Sequence changes in an antibody Fv directed at an actinomycete nucleotidyl transferase domain

Target, polymerase nucleotidyl transferase domain-containing protein from Actinomycetes: MTIDFDTLMPQLRALCEKYDVVELSVFGSVARGSDGPDSDVDLLYLLKPDTQIGLEFFGFQEELEDLLGRKVDVVPKKYLHWFIRDAVLAEAKDLHVAA

Starting antibody Fv, heavy and light variable domains: VH: QVQLVQSGAEVKKPGSSVKVSCKASGGTFRKSLVSWVRQAPGQGLEWMGWIIPDYVITNYAQKFQGRVIITADESSNTAYMELNSLKSEDTAVYYCAKGRLPLVPGSRKGDGLGFPIWGQGTMVTVSS VL: DIVLTQTPLSLPVSLGDQASISCRSSQSLLASDGDSYLHWYLQKPGQSPKLLIYKVSNRASGVPDRFSGSGSGTDFTLKISRVEAEDLGVYFCSQVSKDKVYTFGAGTKLELK

Predicted complex (target, then binder):
């Protein structure tokens, strides 16, 4: 992986707490270790139960992009497309899991 | 502006195999679903199988299970379809087709698992 | 496998006519996400198929608004409000469902009277 998630973990946790994200995982080329320096970072997230998604959630994606220095796609685990769901979940690597 | 360019026509004997290539130009197979579809002369479209190149996951039509192998090579940006144990009824035009793999339902960027991009087709003739 | 039955198999028209093509599936195409993954393609003579409509009613890029799709469950329809010469050819419906297997209808040939 070209991104050092361990170094960034405190800031990642803080962002997840700010936006009520209880799980954050990486998938795609970054999770497989086949990414280049310009590859998008595909992130899978799960919100606290009963959390409403609003316009402020675009701020989550922007803050992640600022932190990682890369283009980020945030994908909701709850609404992952049925066609690809099993494949994405099998490769995903946890970055943050709240207690 | 993605184009799919397929390998040229082939004439084969029964019992042999054919491998058709499909190269993406002006784009990649990343985050894509790639299908192979054939059409016998004067007939309709017949789905053979697909590959998700990112995951190297395939699914084949039951009719072709055991005879078809679909692969992809990311370094050459090329997908392949190999059909073994050819018979005269395998005479057809073989198409590769590509669509965007949806990650969430309702995405306006996707094609709903449809195929907006098709190769030009490859005629495979099986005769003795 | 889900069977798609298209009617009619041949549809003779005059230019300017409205045309209507039916696609019926052997079982419901309603997916767990509430969408039906039924698509329409046009194949003109000597050409590759071209995607017209995806997920029942969504026009693909560059497809004129005289094409519209509708339906639900097992019954789907493609309509052309005013047939033009460039619309002639064979129309196929296609589906994918939870088994991730694609099937096509047999096709409907739209041709001049």
């Amino acid at each position: 992986m070209t991104i050092d998630f361990d170094t960034l973990m405190p800031q990642l946790r803080a962002l997840c707490e700010k936006y009520d994200v209880v799980e954050l995982s990486v998938f795609g080329s970054v999770a497989r270790g086949s990414d280049g320096p310009d590859s998008d970072v595909d992130l899978l997230y799960l919100l606290k139960p009963d959390t409403q998604i609003g316009l402020e959630f675009f701020g989550f994606q922007e803050e992640l992009e600022d932190l990682l220095g890369r283009k980020v796609d945030v994908v909701p685990k709850k609404y992952l497309h049925w066609f690809i769901r099993d494949a994405v979940l099998a490769e995903a690597k946890d970055l943050h899991v709240a207690a | 502006q993605v184009q799919l360019v397929q390998s040229g026509a082939e004439v084969k004997k029964p019992g042999s195999s054919v491998k058709v290539s499909c190269k993406a130009s002006g784009g990649t197979f990343r985050k894509s679903l790639v299908s192979w579809v054939r059409q016998a002369p004067g007939q309709g479209l017949e789905w053979m199988g697909w590959i998700i190149p990112d995951y190297v996951i395939t699914n084949y039509a039951q009719k072709f299970q055991g005879r078809v192998i679909i692969t992809a090579d990311e370094s050459s940006n090329t997908a392949y379809m190999e059909l073994n144990s050819l018979k005269s009824e395998d005479t057809a035009v073989y198409y590769c087709a590509k669509g965007r793999l949806p990650l969430v339902p309702g995405s306006r960027k996707g094609d709903g698992l449809g195929f907006p991009i098709w190769g030009q087709g490859t005629m495979v003739t099986v005769s003795s | 496998d889900i069977v798609l039955t298209q009617t009619p198999l041949s549809l003779p028209v005059s230019l300017g006519d409205q045309a209507s093509i039916s696609c019926r599936s052997s079982q419901s195409l309603l997916a767990s996400d509430g969408d039906s993954y039924l698509h329409w393609y046009l194949q003109k003579p000597g050409q590759s198929p071209k995607l017209l409509i995806y997920k029942v009613s969504n026009r693909a890029s560059g497809v004129p608004d005289r094409f519209s799709g509708s339906g639900s469950g097992t019954d789907f329809t493609l309509k052309i409000s005013r047939v033009e010469a460039e619309d002639l050819g064979v129309y196929f419906c296609s589906q994918v469902s939870k088994d991730k297997v694609y099937t096509f209808g047999a096709g409907t040939k739209l041709e001049l009277k």

The site on the target was centred on the loop Tyr79 to Phe83 and the start of the following helix, Ile84 to Ala87. Beside it lay an acidic patch (Asp40, Asp42, Asp73), a nonpolar area formed by Phe27, Val75 and Pro76, and the basic residue Arg32. In the starting model, heavy Lys31 formed salt bridges with the acidic patch, and the third heavy loop covered the 79 to 84 segment with mostly nonpolar side chains. The light chain enclosed target Trp82 and Phe83. Antibody residues are numbered sequentially along each chain. All structures and all statements about binding here were computed, and nothing was measured. Each variant was built on the current lead, which was replaced only when a variant outranked it.

The first variant carried the heavy replacement Pro102Ile. Pro102, in the third heavy loop, rested against target His81. The variant was less likely to bind, by the model, and the starting design remained the current lead. Ile102 still touched His81, but the hydrogen bond from light Lys100 to the backbone of Phe83 was no longer seen. Proline's rigid ring may have helped to hold the loop in shape, which isoleucine could not do.

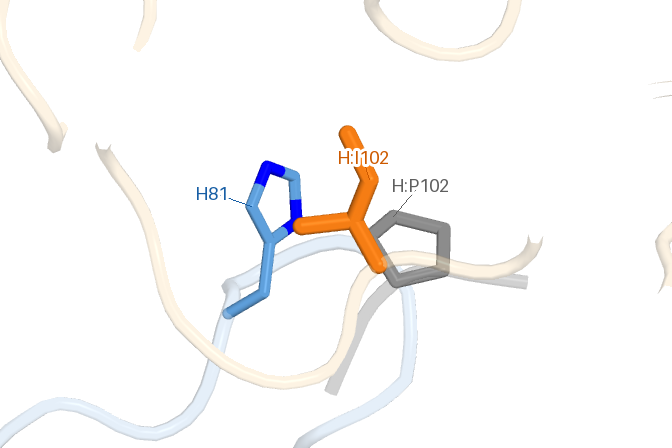
Close-up of heavy Pro102Ile near target His81, with the old side chain in gray, the new one in orange and the target residue in blue. Here and below, any dashes link polar atoms that lie close in one sampled model; the text counts only contacts that most of the models share.

The second variant made the light replacement Lys100Ile. Lys100, in the third light loop, lay against target Phe83, and its side chain hydrogen-bonded to that residue's backbone. The predicted effect was strongly negative, and the lead was kept. The model did not place Ile100 with confidence, so its contacts could not be read. A likely reason for the drop is that isoleucine has no polar group to replace the lost hydrogen bond.

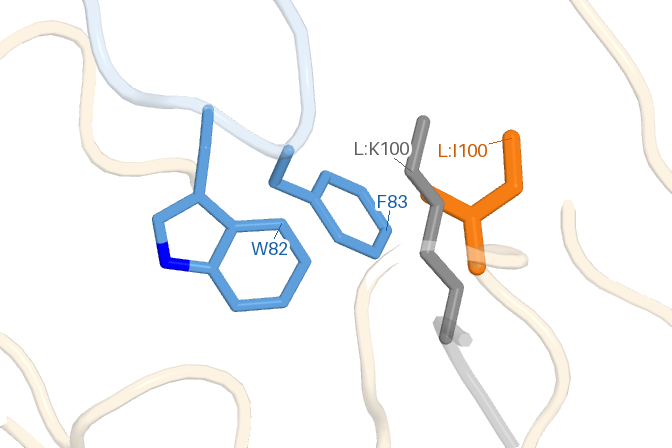
Close-up of light Lys100Ile with target Trp82 and Phe83.

The third variant combined heavy Pro102Asn with light Lys100Ile. The old residues were the same two, Pro102 against target His81 and Lys100 bonded to the backbone of Phe83. This pair ranked far worse than the current lead, which stayed in place. Here Ile100 did rest against Phe83, while Asn102 made only a slight contact with His81. New contacts appeared elsewhere, including a salt bridge from heavy Arg30 to target Asp40, yet they did not rescue the variant. Nonpolar contact at light position 100 was probably no substitute for the lysine hydrogen bond, although the share due to Asn102 is unknown.

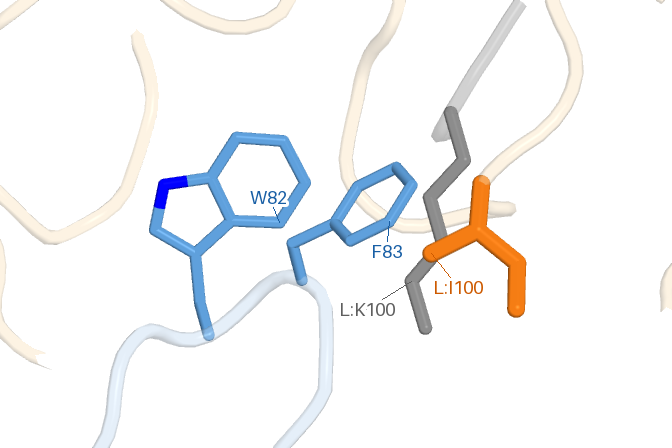
Close-up of light Lys100Ile, from the variant that also carried heavy Pro102Asn, with target Trp82 and Phe83.

Three replacements came together next: heavy Pro102Val, heavy Leu103Trp and light Asp33Ser. Leu103 sat among target Phe27, Val75 and Ile84 and shared a backbone hydrogen bond with His81, while light Asp33 touched Trp82 and hydrogen-bonded to it. The variant was predicted to bind worse, and the lead did not change. Trp103 kept the old contacts and added Val88 and a hydrogen bond to Asp73, but Val102 touched His81 only slightly and Ser33 had no lasting contact with the target. The shorter, uncharged serine may have cost the Trp82 interaction; the three effects cannot be separated.

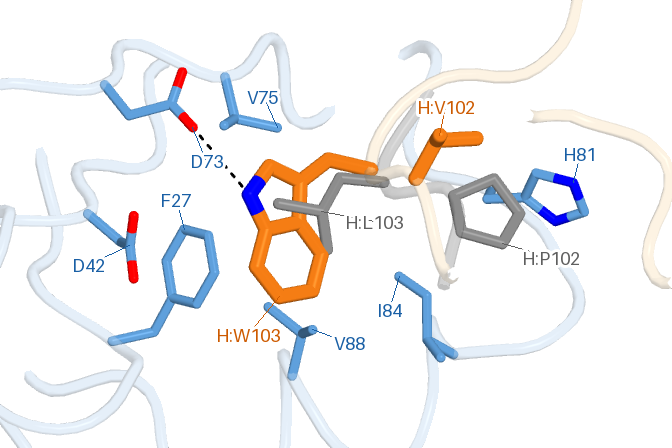
Close-up of heavy Leu103Trp and Pro102Val with target Phe27, Asp42, Asp73, Val75, His81, Ile84 and Val88.

The fifth variant joined heavy Ile52Val to light Ala31Trp and Ser97Tyr. Ile52 rested on target Ile84, Ala31 on Trp82, and Ser97 was only marginally in contact with Trp82. By the model, binding became less likely, so the lead was retained. Val52 reached Ile84 only slightly, as might be expected of a smaller side chain. Trp31 remained against Trp82 and Tyr97 gained little, while light Asp33 no longer lay against Trp82. No single replacement can be blamed.

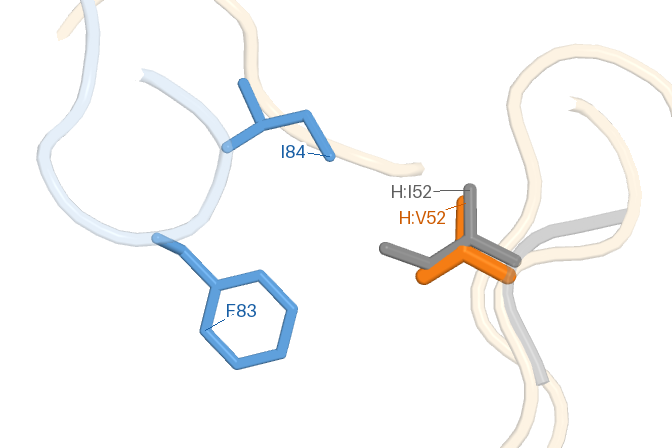
Close-up of heavy Ile52Val with target Phe83 and Ile84.

Heavy Pro102Phe was then tested alone, at the proline that rested against target His81. It ranked worse than the current lead, which was unchanged. Phe102 made only slight contact with His81 and Ile84, and the salt bridge between heavy Lys31 and target Asp42 was absent. As with isoleucine, the loss of proline's rigidity is a possible cause.

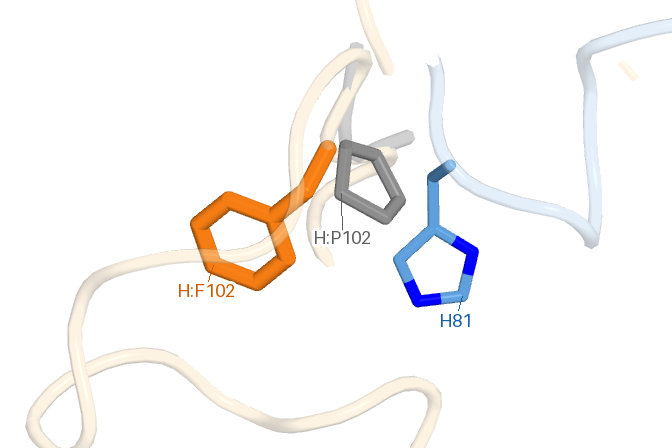
Close-up of heavy Pro102Phe with target His81.

The seventh variant held heavy Pro102Asn, heavy Pro105Asn and light Tyr37Arg. Both prolines touched target His81; Tyr37 hydrogen-bonded to His81 and lay against it and Trp82. The combination was predicted to destabilize the complex, and the lead stood. Asn105 gained hydrogen bonds to Tyr79, Leu80 and Trp82, and Arg37 kept its bond to His81, but Asn102 made little contact and light Asp33 lost its hydrogen bond to Trp82. The contacts do not show which change outweighed the gains.

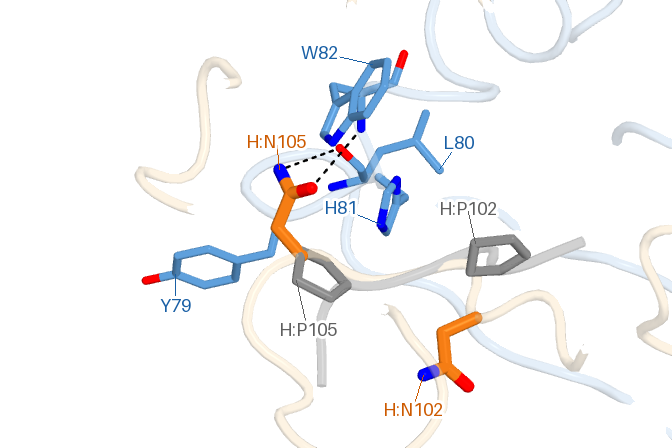
Close-up of heavy Pro105Asn and Pro102Asn with target Tyr79, Leu80, His81 and Trp82.

Next came heavy Leu113Pro with light Ser32Tyr. Leu113 rested on target Trp82 and Phe83, and Ser32 was just within reach of Trp82. The predicted effect of the pair was negative, leaving the lead as it was. Pro113 kept Phe83 but lost Trp82. Tyr32 gained contact with Trp82 and a hydrogen bond to its backbone, while light Asp33 ceased to touch that residue's side. Proline's smaller nonpolar surface may have contributed, though the pair was not separated.

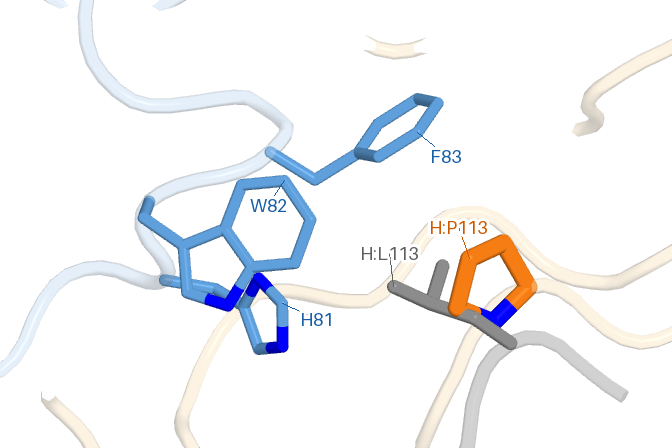
Close-up of heavy Leu113Pro with target His81, Trp82 and Phe83.

The ninth variant changed only the light chain, with Tyr37Lys and Ser97Ala. Tyr37 contacted target His81 and Trp82 and hydrogen-bonded to His81; Ser97 touched Trp82 slightly. The variant ranked worse, and the lead was kept. Lys37 stayed against Trp82 but lost His81 entirely, and Ala97 behaved much like the serine. The missing His81 contacts are a plausible cause.

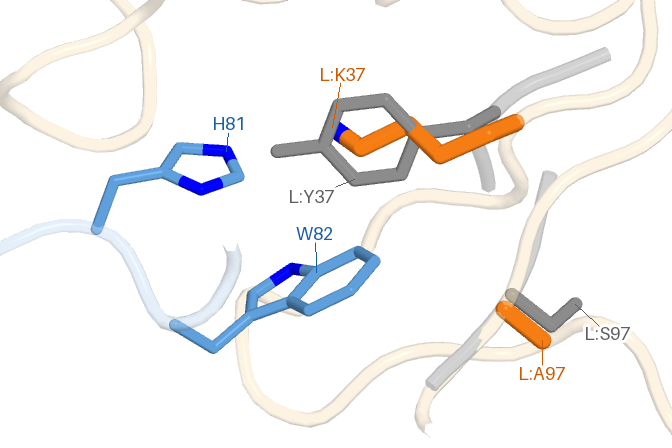
Close-up of light Tyr37Lys and Ser97Ala with target His81 and Trp82.

Heavy Tyr55Asp and Leu113Met were paired in the tenth variant. Tyr55, in the second heavy loop, lay against target Ile84 and Glu91, and Leu113 against Trp82 and Phe83. The model placed this variant level with the current lead, which was not replaced. Asp55 formed a salt bridge with Arg32 but sat close to the like-charged Glu91, so attraction and repulsion may have offset each other. Met113 kept both old contacts and added His81.

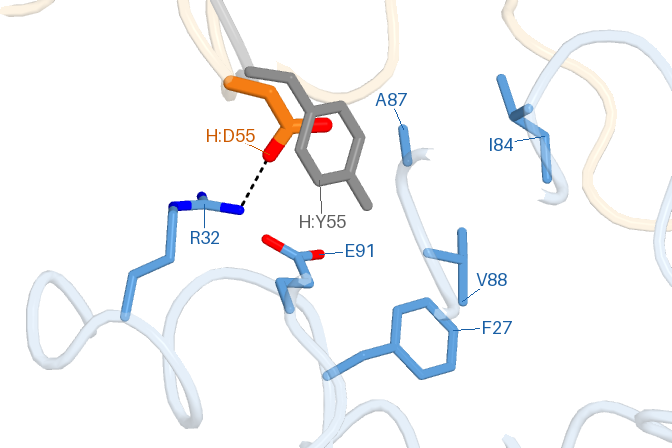
Close-up of heavy Tyr55Asp with target Phe27, Arg32, Ile84, Ala87, Val88 and Glu91.

The eleventh variant was the single heavy replacement Lys31Arg. Lys31, in the first heavy loop, formed salt bridges with target Asp40, Asp42 and Asp73. Predicted binding was essentially unchanged, and the lead stayed. Arg31 held Asp42 and Asp73 but not Asp40. Keeping the positive charge beside the acidic patch probably explains the tolerance.

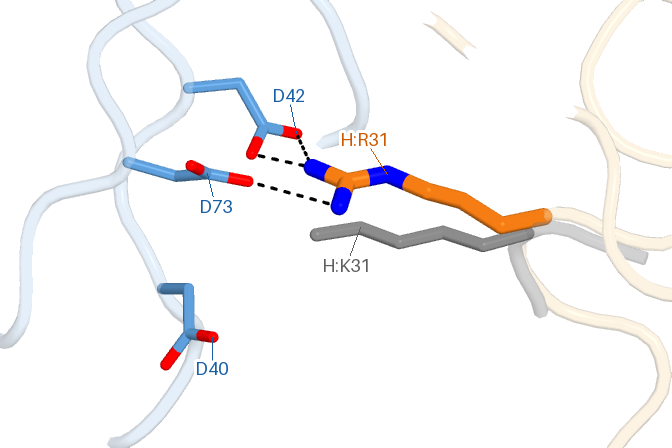
Close-up of heavy Lys31Arg with target Asp40, Asp42 and Asp73.

The twelfth variant combined heavy Arg30Asn and Tyr55Gly. Arg30 touched target Ser29 and Ser39 only slightly, whereas Tyr55 rested on Ile84 and Glu91. The variant was more likely to bind, by the model, and became the current lead with both replacements. Asn30 made no lasting contact and Gly55 only brushed Arg32. The contacts therefore do not explain the gain, nor can it be assigned to either replacement.

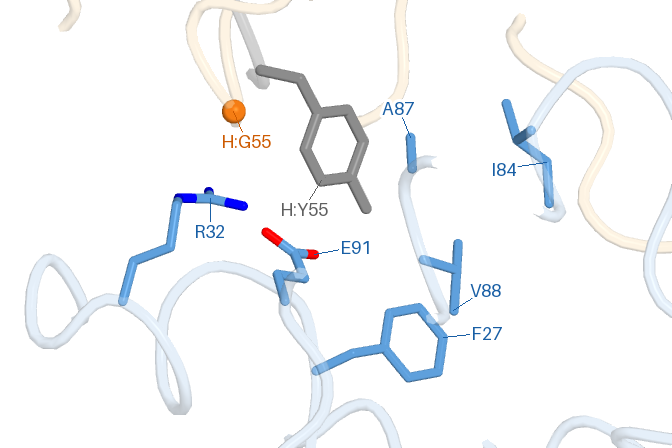
Close-up of heavy Tyr55Gly with target Phe27, Arg32, Ile84, Ala87, Val88 and Glu91.

On that new background, heavy Val56Gly was introduced alone. Val56, also in the second heavy loop, had no lasting contact with the target. The replacement was predicted to stabilize the complex, and the lead now carried Gly56 as well. Gly56 itself touched nothing, but nearby heavy Asp54 gained a salt bridge with target Arg32. The small, flexible glycine may have allowed the loop to bring these opposite charges together.

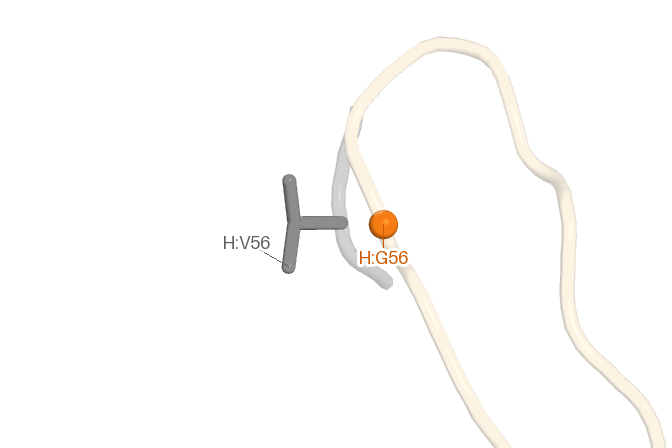
Close-up of heavy Val56Gly, with no target residue close enough to be drawn.

Heavy Ile57Val followed, at a residue that made slight contact with target Ala87. The variant ranked about equal to the current lead, which was retained. Val57 kept the same slight contact, and light Val96 came to rest on Phe83. The two side chains are similar in size and both nonpolar, which fits the small effect.

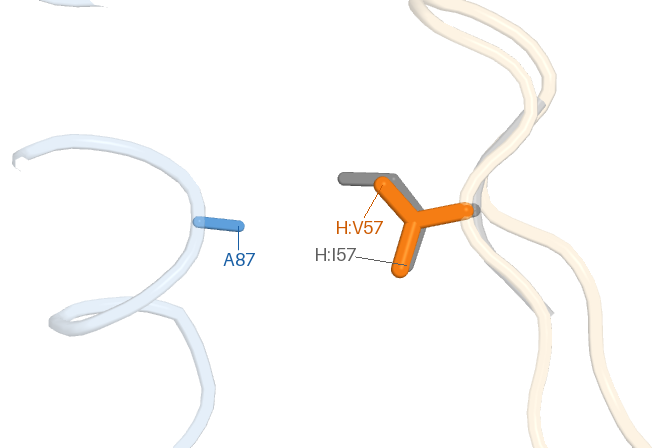
Close-up of heavy Ile57Val with target Ala87.

The fifteenth variant brought together heavy Leu113Ile, light Asp33Ser and light Ser97Arg. Leu113 lay against target Trp82 and Phe83, Asp33 bonded to Trp82, and Ser97 touched Trp82 slightly. It was predicted to bind far worse, and the lead was unaffected. Ile113 shifted from Trp82 to His81, Ser33 lost its contact, Arg97 gained little, and light Ala31 also left Trp82. Weaker hold on Trp82 may be the common thread, despite a new hydrogen bond to it from light Tyr37.

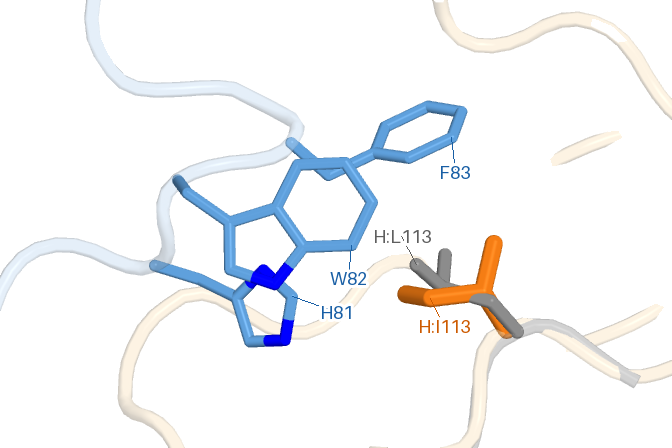
Close-up of heavy Leu113Ile with target His81, Trp82 and Phe83.

Light Tyr37Met was examined alone, at the tyrosine that contacted target His81 and Trp82 and hydrogen-bonded to His81. The model saw no clear difference in binding, and the lead was not replaced. Met37 remained against Trp82 but lost His81, and light Asp33 no longer rested on Trp82. Methionine's nonpolar contact with Trp82 may have offset much of the loss.

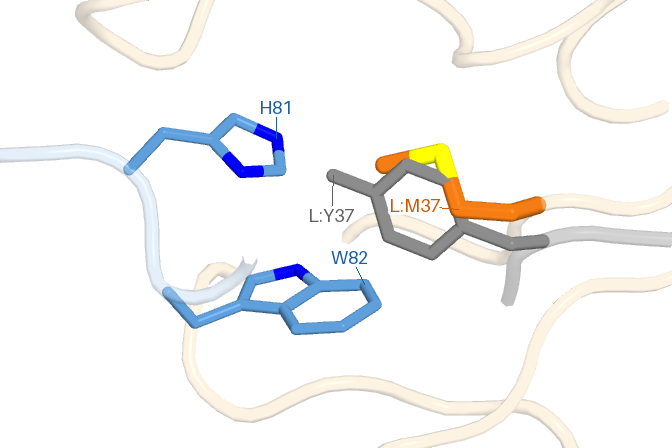
Close-up of light Tyr37Met with target His81 and Trp82.

The seventeenth variant carried heavy Leu103Phe, Pro105Glu and Asp111Asn. In the current lead, Leu103 lay against target Val75 and Ile84 and shared a backbone hydrogen bond with His81; Pro105 touched His81, and Asp111 had no lasting contact. The variant ranked better and became the lead. Phe103 kept the earlier contacts and added Phe27. Glu105 formed a salt bridge with Arg85, shared a backbone hydrogen bond with Tyr79 and touched Tyr79 and His81; Asn111 remained without contact. The opposite charges of Glu105 and Arg85 plausibly helped, but the three replacements were not tested separately.

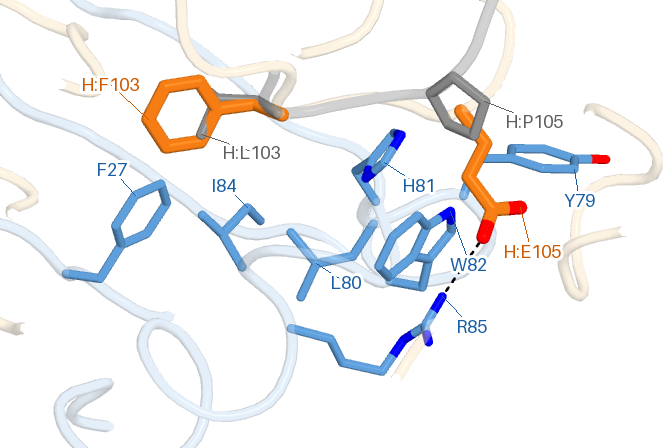
Close-up of heavy Leu103Phe and Pro105Glu with target Phe27, Tyr79, Leu80, His81, Trp82, Ile84 and Arg85.

This last lead was the best design overall, and it was predicted to bind far better than the starting Fv. It differed by six heavy-chain replacements: Arg30Asn, Tyr55Gly, Val56Gly, Leu103Phe, Pro105Glu and Asp111Asn.

Final antibody Fv, heavy and light variable domains: VH: QVQLVQSGAEVKKPGSSVKVSCKASGGTFNKSLVSWVRQAPGQGLEWMGWIIPDGGITNYAQKFQGRVIITADESSNTAYMELNSLKSEDTAVYYCAKGRLPFVEGSRKGNGLGFPIWGQGTMVTVSS VL: DIVLTQTPLSLPVSLGDQASISCRSSQSLLASDGDSYLHWYLQKPGQSPKLLIYKVSNRASGVPDRFSGSGSGTDFTLKISRVEAEDLGVYFCSQVSKDKVYTFGAGTKLELK

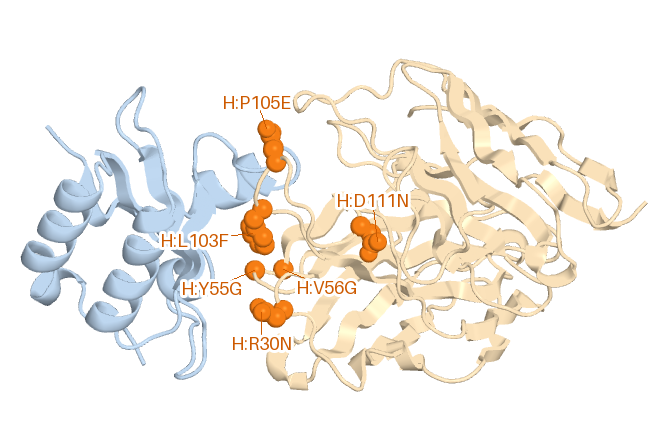
The whole final complex, with the target in pale blue, the binder in pale orange and the side chains that differ from the start as orange spheres.

Taken together, the predictions favored a binder that matched charge at the rim of this site and nonpolar or aromatic surface at its centre. Light position 100 called most clearly for lysine, whose side chain hydrogen-bonded to the backbone of target Phe83; isoleucine ranked far worse both alone and in a pair. Heavy position 102 favored proline, since isoleucine and phenylalanine each ranked worse alone. Heavy position 31 needed a positive charge facing Asp42 and Asp73, and lysine and arginine served about equally.

Other lessons are less certain because edits came together. Light Asp33, bonded to Trp82, seemed worth keeping, as serine appeared only in combinations that ranked worse. Light position 37 tolerated methionine alone, while lysine and arginine occurred only in less favorable sets. Heavy position 113 suited leucine, with methionine apparently acceptable; proline and isoleucine were found only in variants that lost ground. At heavy position 103, phenylalanine belonged to a favorable set and the larger tryptophan to an unfavorable one. At heavy position 105, glutamate facing Arg85 was part of a gain, whereas asparagine was part of a loss. In the second heavy loop, glycine at position 56 was favored on its own, and glycine at 55 as part of a pair, perhaps by leaving Asp54 free to meet Arg32. The predictions advised against giving up the Phe83 backbone bond or heavy Pro102, and against assuming that added contacts would improve binding: several variants gained them and still ranked worse.